# Designing an antibody against the cysteine loop of a (2Fe-2S)-binding protein

The target was a (2Fe-2S)-binding protein from the DPANN group of archaea, and the binder was an antibody Fv, made of one heavy-chain and one light-chain variable domain. Every structure and every binding effect described here was inferred by computation, not observed in an experiment.

Target sequence: MPKIISAKTKESIEVKEGEKIRDACEKLGVPFCCTNGLCGTCMIDIIEGEKNLSELTESEIDMERDKKHRLGCQCKIKNGDVKISF

Starting antibody, heavy chain then light chain: VH: QVQLQESGPGLVKPSETLSLTCTVSGYSINPRFSYGWIRQPPGKGLEWIGSIYYRGDTVYNPSLKTRVTISVDTSKNQFSLKLSSVTAADTAVYYCARFPSAAIRRGSSDPDLEEIWGQGTMVTVSS VL: QSALTQPPSASGSPGQSVTISCTGTSSDVGYYNYVSWYQQHPGKAPKLMIYEVSKRSSGVPDRFSGSKSGNTASLTVSGLQAEDEADYYCSSLARDARHVFGGGTKLTVL

Antibody residues are numbered sequentially along each chain, not by an antibody numbering scheme.

## The site and the starting contacts

In proteins of this kind, cysteines hold an iron-sulfur cluster. The antibody was modelled over a cysteine-rich loop of the target, around Cys33, Cys34, Leu38, Cys39 and Gly40. Beside the loop lay two greasy side chains, Met43 and Met63, and a group of acidic ones, Glu58, Asp62 and Glu64.

The heavy chain covered most of this surface. In CDR-H1, Pro31 rested on the target's Asp62 and Arg32 formed a salt bridge with Glu64. In CDR-H2, Tyr53 lay against Cys39, Arg55 touched Leu38 and paired with Asp62, and Asp57 reached Cys34, Asn36 and Leu38. In CDR-H3, Ala103 sat against Gly40 and Met43 while its backbone hydrogen-bonded to Arg65, and Ile104 touched Met63 and Glu64.

The light chain held the other edge. Its Tyr32 met Met43, its Arg95 lay on Pro31 and hydrogen-bonded to the backbone of Gly29, and its Ala97 touched Cys33.

Each variant below was built on the best design so far, called the baseline, and compared with it.

## Heavy-chain Ile104 and Tyr53

The first variant put glycine in place of heavy-chain Ile104, the CDR-H3 residue whose side chain lay against the target's Met63 and Glu64. The modelled interaction got weaker, so isoleucine stayed. Residue 104 no longer had a position the model could place with confidence. Glycine has no side chain to offer a greasy neighbour such as Met63, which probably explains the loss.

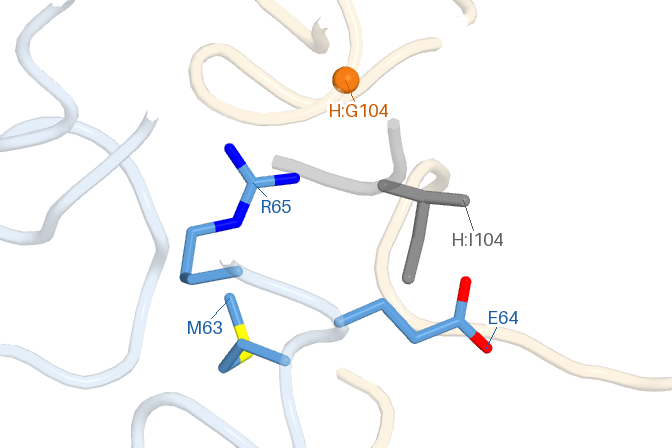
Glycine (orange) in place of heavy-chain Ile104 (gray), with the target's Met63, Glu64 and Arg65 in blue. In every panel, a dashed line is a polar contact in that particular model; the description keeps to bonds found in a majority of the models.

The next variant carried two mutations: leucine in place of heavy-chain Tyr53, which had rested on the target's Cys39, and proline in place of heavy-chain Ile104, with its contacts to Met63 and Glu64. Predicted binding was again weaker, and the baseline did not change. Neither new residue could be placed reliably. Leucine lacks tyrosine's aromatic ring and proline is smaller than isoleucine, so either change could have cost contact. Because they were made together, their shares cannot be separated.

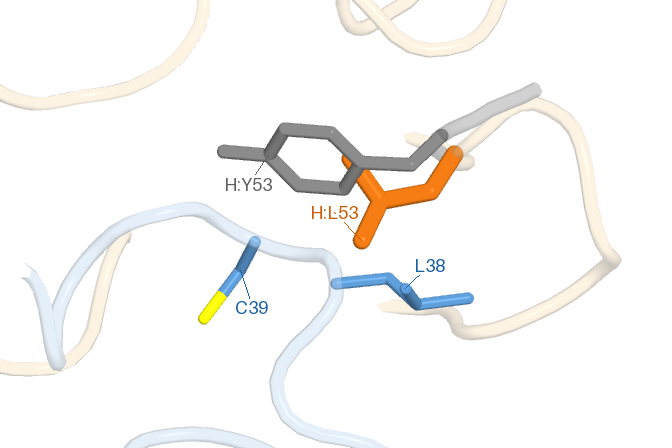
Leucine in place of heavy-chain Tyr53, with the target's Leu38 and Cys39.

## The CDR-H3 loop from 101 to 107

Two mutations followed in the same loop: asparagine in place of heavy-chain Ser101, which only grazed the target's Cys39 and Met63, and glutamine in place of heavy-chain Gly107, which had no lasting contact with the target. The modelled interaction became much stronger, and this variant became the new baseline. The side chain of Asn101 now hydrogen-bonded to the backbone of Leu38 and Cys39 and also lay against Met63. Gln107 settled on His69, and heavy-chain Tyr54 came to rest on Leu38. Asparagine's longer polar side chain suits exposed backbone groups, a likely source of some of the gain, though this variant alone could not divide the credit between the two mutations.

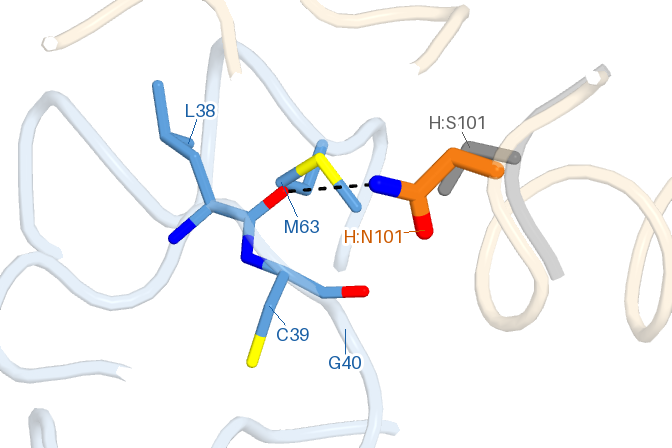
Asparagine in place of heavy-chain Ser101, with the target's Leu38, Cys39, Gly40 and Met63.

Another pair was then tried on that baseline: glycine in place of heavy-chain Ala102, which brushed against the target's Met43, and lysine in place of heavy-chain Arg106, which lay on Met43 and formed a salt bridge with Asp45. Predicted binding was much weaker, and both mutations were dropped. Gly102 still just brushed Met43, but Lys106 had no steady contact at all. Nearby, Asn101 lost its hydrogen bond to Cys39, Ala103 came away from Met43 and Gln107 from His69, while heavy-chain Asp57 gained a hydrogen bond to the backbone of Leu38. Lysine keeps arginine's positive charge, so charge alone does not seem to account for the drop. The two mutations were not tested apart.

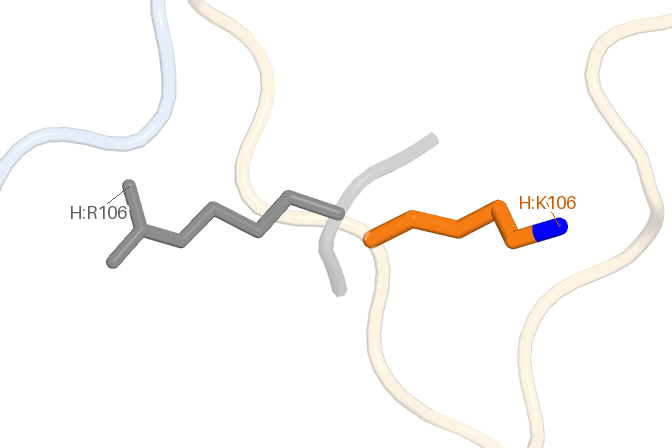
Lysine in place of heavy-chain Arg106, with the old binder laid onto the new pose; no target residue is close enough to be drawn.

## Heavy-chain Arg32 and the acidic patch

The next variant placed methionine at heavy-chain position 32 in CDR-H1, in place of the arginine that paired with the target's Glu64. The modelled interaction got much weaker, and Arg32 was kept. Met32 had no dependable position in the model. Methionine carries no charge and cannot form a salt bridge with Glu64, which fits the large loss at this acidic part of the target.

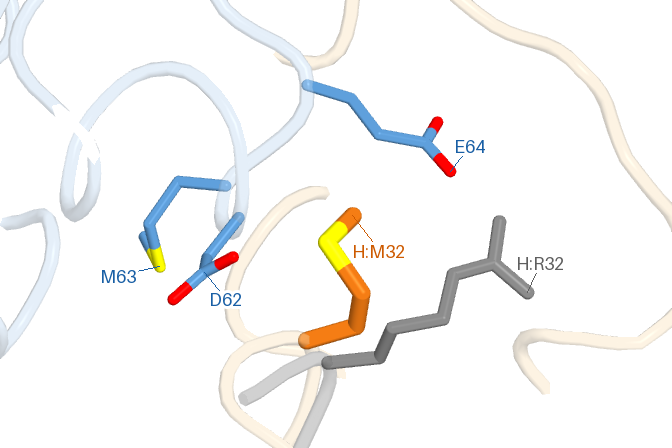
Methionine in place of heavy-chain Arg32, with the target's Asp62, Met63 and Glu64.

## Heavy-chain positions 102 and 101

Attention returned to CDR-H3 with isoleucine in place of heavy-chain Ala102, whose small side chain made only slight contact with the target's Met43. Predicted binding was stronger, and Ile102 joined the baseline. The new side chain lay firmly against Met43. Isoleucine is larger and greasier than alanine, so it probably gave the methionine a better partner.

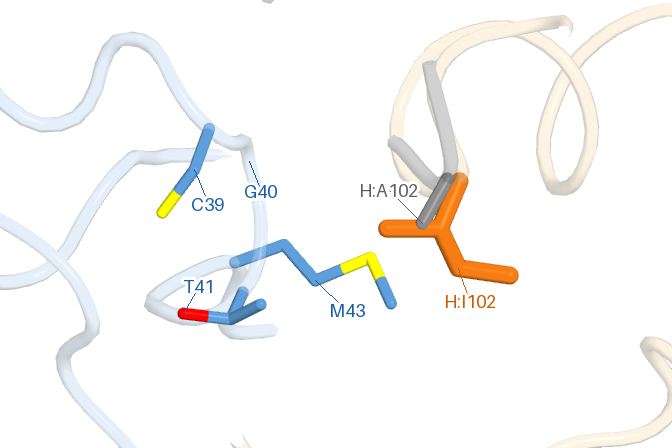
Isoleucine in place of heavy-chain Ala102, with the target's Cys39, Gly40, Thr41 and Met43.

Next came valine in place of heavy-chain Asn101, the residue hydrogen-bonded to the backbone of the target's Leu38 and Cys39 and resting on Met63. This weakened the modelled interaction, and asparagine remained. Val101 merely skimmed Cys39 and Met63. Its side chain cannot form hydrogen bonds, a plausible reason for the loss.

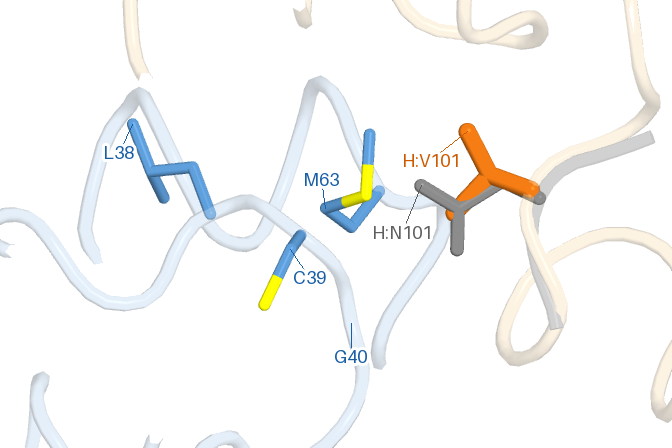
Valine in place of heavy-chain Asn101, with the target's Leu38, Cys39, Gly40 and Met63.

The same position then received serine, the residue of the starting antibody, again in place of Asn101 with its two hydrogen bonds and its contact with Met63. Here too predicted binding was weaker, and the baseline stood. Ser101 slipped back to a glancing contact with Cys39 and Met63, and light-chain Tyr31 lost its contact with Pro31. Serine is polar but shorter than asparagine, so polarity without reach was probably not enough. Since Ile102 and Gln107 were still present, this comparison isolated position 101 and supported asparagine's part in the earlier gain.

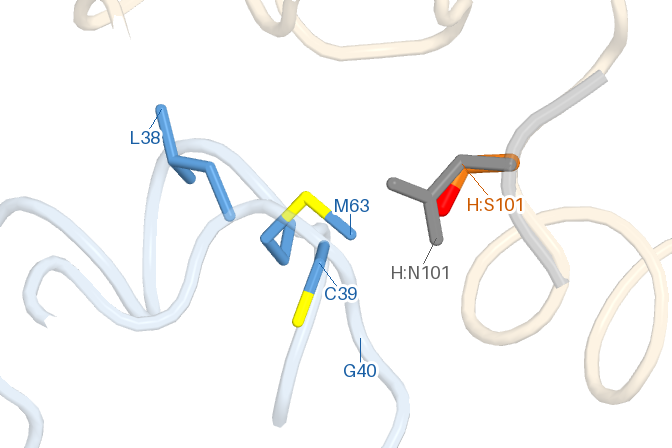
Serine in place of heavy-chain Asn101, with the target's Leu38, Cys39, Gly40 and Met63.

## Heavy-chain Tyr54 and Ser109, and light-chain Tyr34

A paired variant put histidine in place of heavy-chain Tyr54 and asparagine in place of heavy-chain Ser109. In the current baseline neither residue held a steady contact with the target; the earlier touch between Tyr54 and Leu38 had not lasted. Predicted binding was essentially unchanged, and neither mutation was adopted. His54 just grazed Leu38 and Asn109 touched nothing, so little had been lost or won.

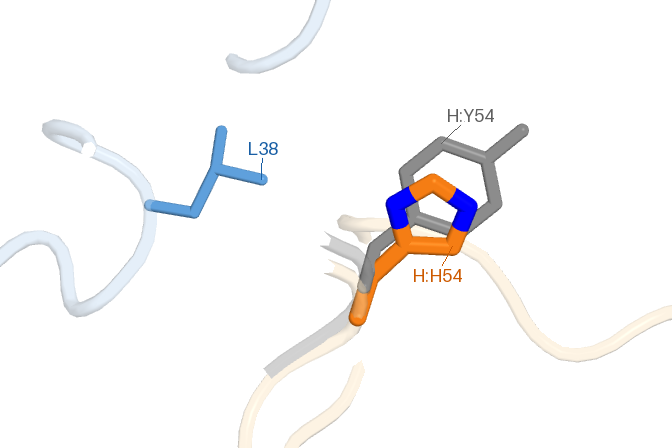
Histidine in place of heavy-chain Tyr54, with the target's Leu38.

On the light chain, phenylalanine replaced Tyr34 in CDR-L1, a residue without steady target contact. The modelled interaction stayed about the same, and tyrosine was retained. Phe34 made no steady contact either. The swap removes only a hydroxyl group, which had no evident role at the interface.

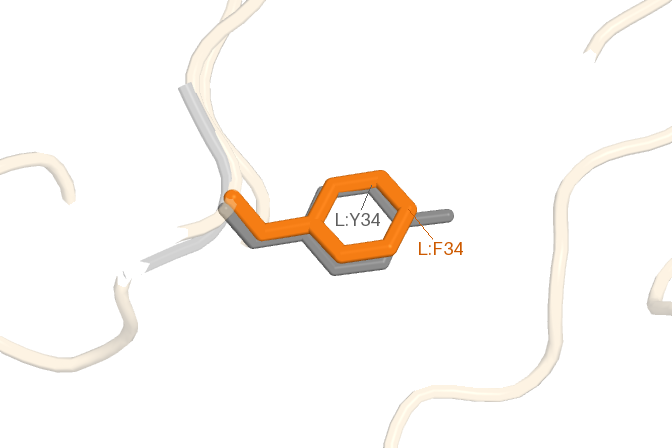
Phenylalanine in place of light-chain Tyr34; no target residue is close enough to be drawn.

Asparagine in place of heavy-chain Ser109 was then tested alone, at a position still free of steady target contact. There was no real change in predicted binding, and serine stayed. Asn109 remained out of contact, which fits the flat result.

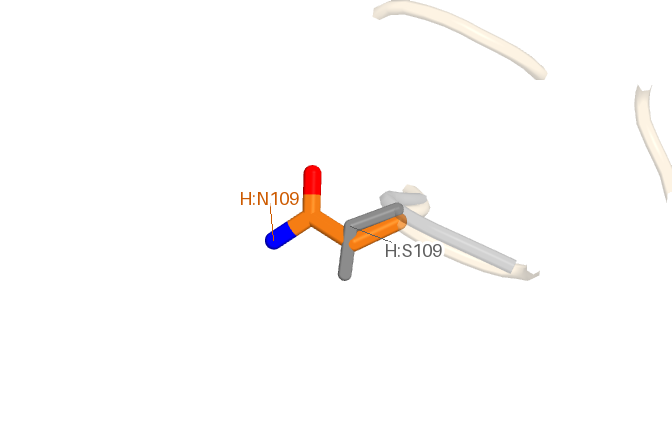
Asparagine in place of heavy-chain Ser109; no target residue is close enough to be drawn.

Histidine in place of heavy-chain Tyr54 was also tested alone, again starting from a tyrosine with no steady contact. Predicted binding held level, and the baseline was kept. His54 brushed Leu38 as before, apparently too lightly to matter.

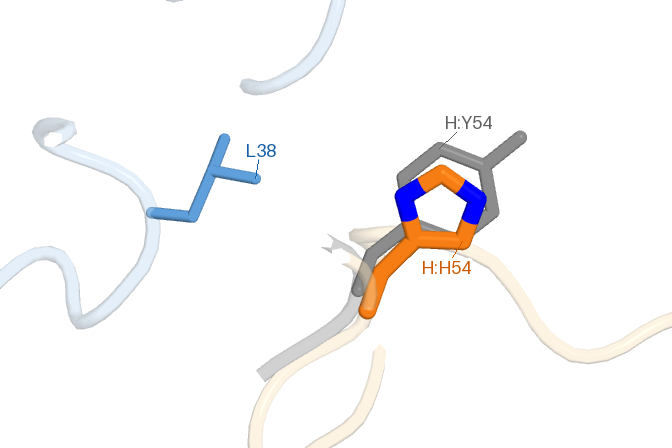
Histidine in place of heavy-chain Tyr54, tested alone, with the target's Leu38.

## Where heavy-chain Ile102 and light-chain Tyr31 meet the target

One variant changed both chains: valine in place of heavy-chain Ile102, which lay on the target's Met43, and leucine in place of light-chain Tyr31, which lay on Pro31. The modelled interaction was much weaker, and both original residues stayed. Val102 moved onto Gly40 and Thr41, and Leu31 only skimmed Pro31. Other contacts were reshuffled: Asn101 lost its hydrogen bond to Cys39 and Arg55 its contact with Leu38, while Ala103 gained Met63 and light-chain Tyr32 gained Pro31. Valine is smaller than isoleucine and leucine has no aromatic ring, so either swap may have hurt. The pair was not separated, and the mixed contacts do not fully explain so large a drop.

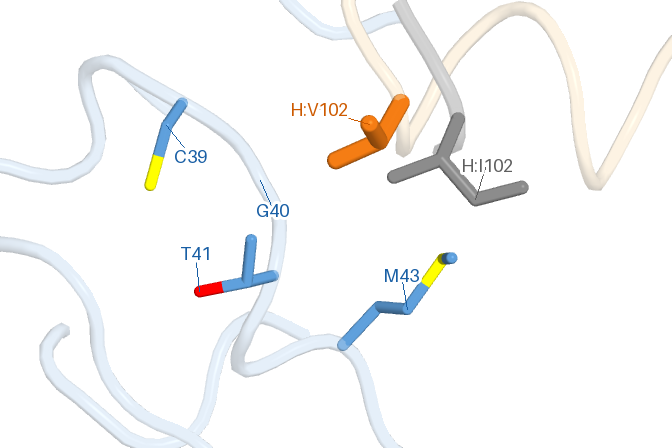
Valine in place of heavy-chain Ile102, with the target's Cys39, Gly40, Thr41 and Met43.

## Heavy-chain Glu114 and light-chain Arg98

Aspartate replaced heavy-chain Glu114, at the far end of CDR-H3, where the side chain had no steady target contact. Predicted binding was about the same, and glutamate stayed. Asp114 made no steady contact either, and the negative charge was preserved, so a flat result is unsurprising.

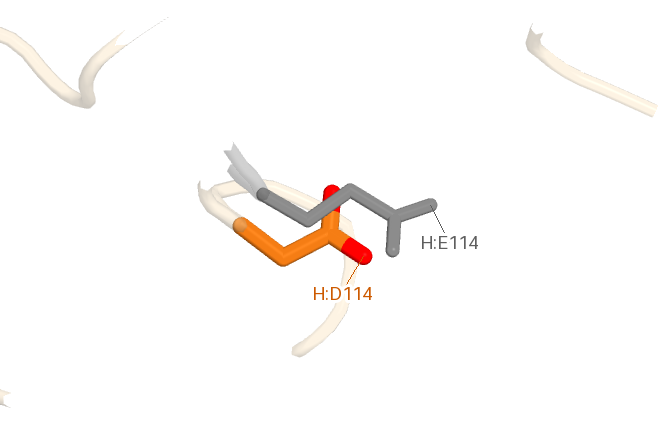
Aspartate in place of heavy-chain Glu114; no target residue is close enough to be drawn.

Glutamine then replaced light-chain Arg98 in CDR-L3, another residue without steady target contact. The modelled interaction was again nearly identical, and arginine was kept. Gln98 stayed out of contact, although heavy-chain Asp57 gained a hydrogen bond to the target's Thr35. Losing the positive charge here seemed to make no difference.

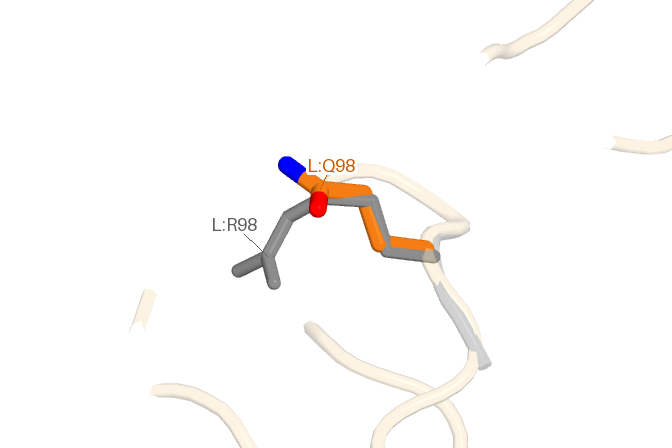
Glutamine in place of light-chain Arg98; no target residue is close enough to be drawn.

## The best design

The best design was the starting antibody with three heavy-chain mutations: asparagine in place of Ser101, isoleucine in place of Ala102 and glutamine in place of Gly107. Its predicted binding was much stronger than the starting antibody's, and its interface was modelled with confidence.

Best design, heavy chain then light chain: VH: QVQLQESGPGLVKPSETLSLTCTVSGYSINPRFSYGWIRQPPGKGLEWIGSIYYRGDTVYNPSLKTRVTISVDTSKNQFSLKLSSVTAADTAVYYCARFPNIAIRRQSSDPDLEEIWGQGTMVTVSS VL: QSALTQPPSASGSPGQSVTISCTGTSSDVGYYNYVSWYQQHPGKAPKLMIYEVSKRSSGVPDRFSGSKSGNTASLTVSGLQAEDEADYYCSSLARDARHVFGGGTKLTVL

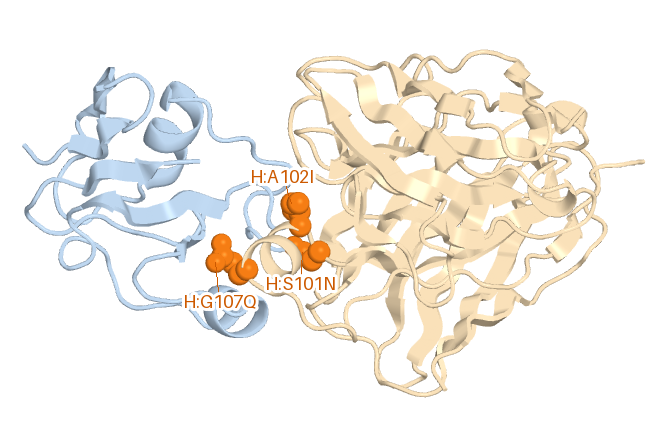
The whole final complex, with the target in pale blue, the binder in pale orange and the side chains that differ from the start as orange spheres.

## What this target wants from a binder

The predictions favor a heavy chain that matches each part of the site with its own chemistry. Against the cysteine loop, position 101 favored asparagine, whose side chain could hydrogen-bond to the backbone of Leu38 and Cys39; valine and serine were both predicted to be weaker. Against Met43, position 102 favored isoleucine over alanine. Valine and glycine there came out much weaker, but only alongside other mutations.

Near Met63, position 104 favored isoleucine: glycine alone was predicted to be weaker, as was proline in a pair. Beside Glu64, position 32 favored a positively charged arginine over uncharged methionine. Arg55, modelled in salt bridges with Glu58 and Asp62, fits the same acidic patch but was never varied.

Other lessons are less certain. Heavy-chain Tyr53 and Arg106 and light-chain Tyr31 all made contacts worth keeping, yet each was changed only together with another residue. Gln107 touched His69 in the best design, but its own contribution was never isolated.

The predictions advise against trimming greasy side chains that face the methionines, removing the charge at position 32, or giving up the hydrogen bonds at 101. Changes at heavy-chain 54, 109 and 114 and light-chain 34 and 98, where steady contact was absent, made little predicted difference.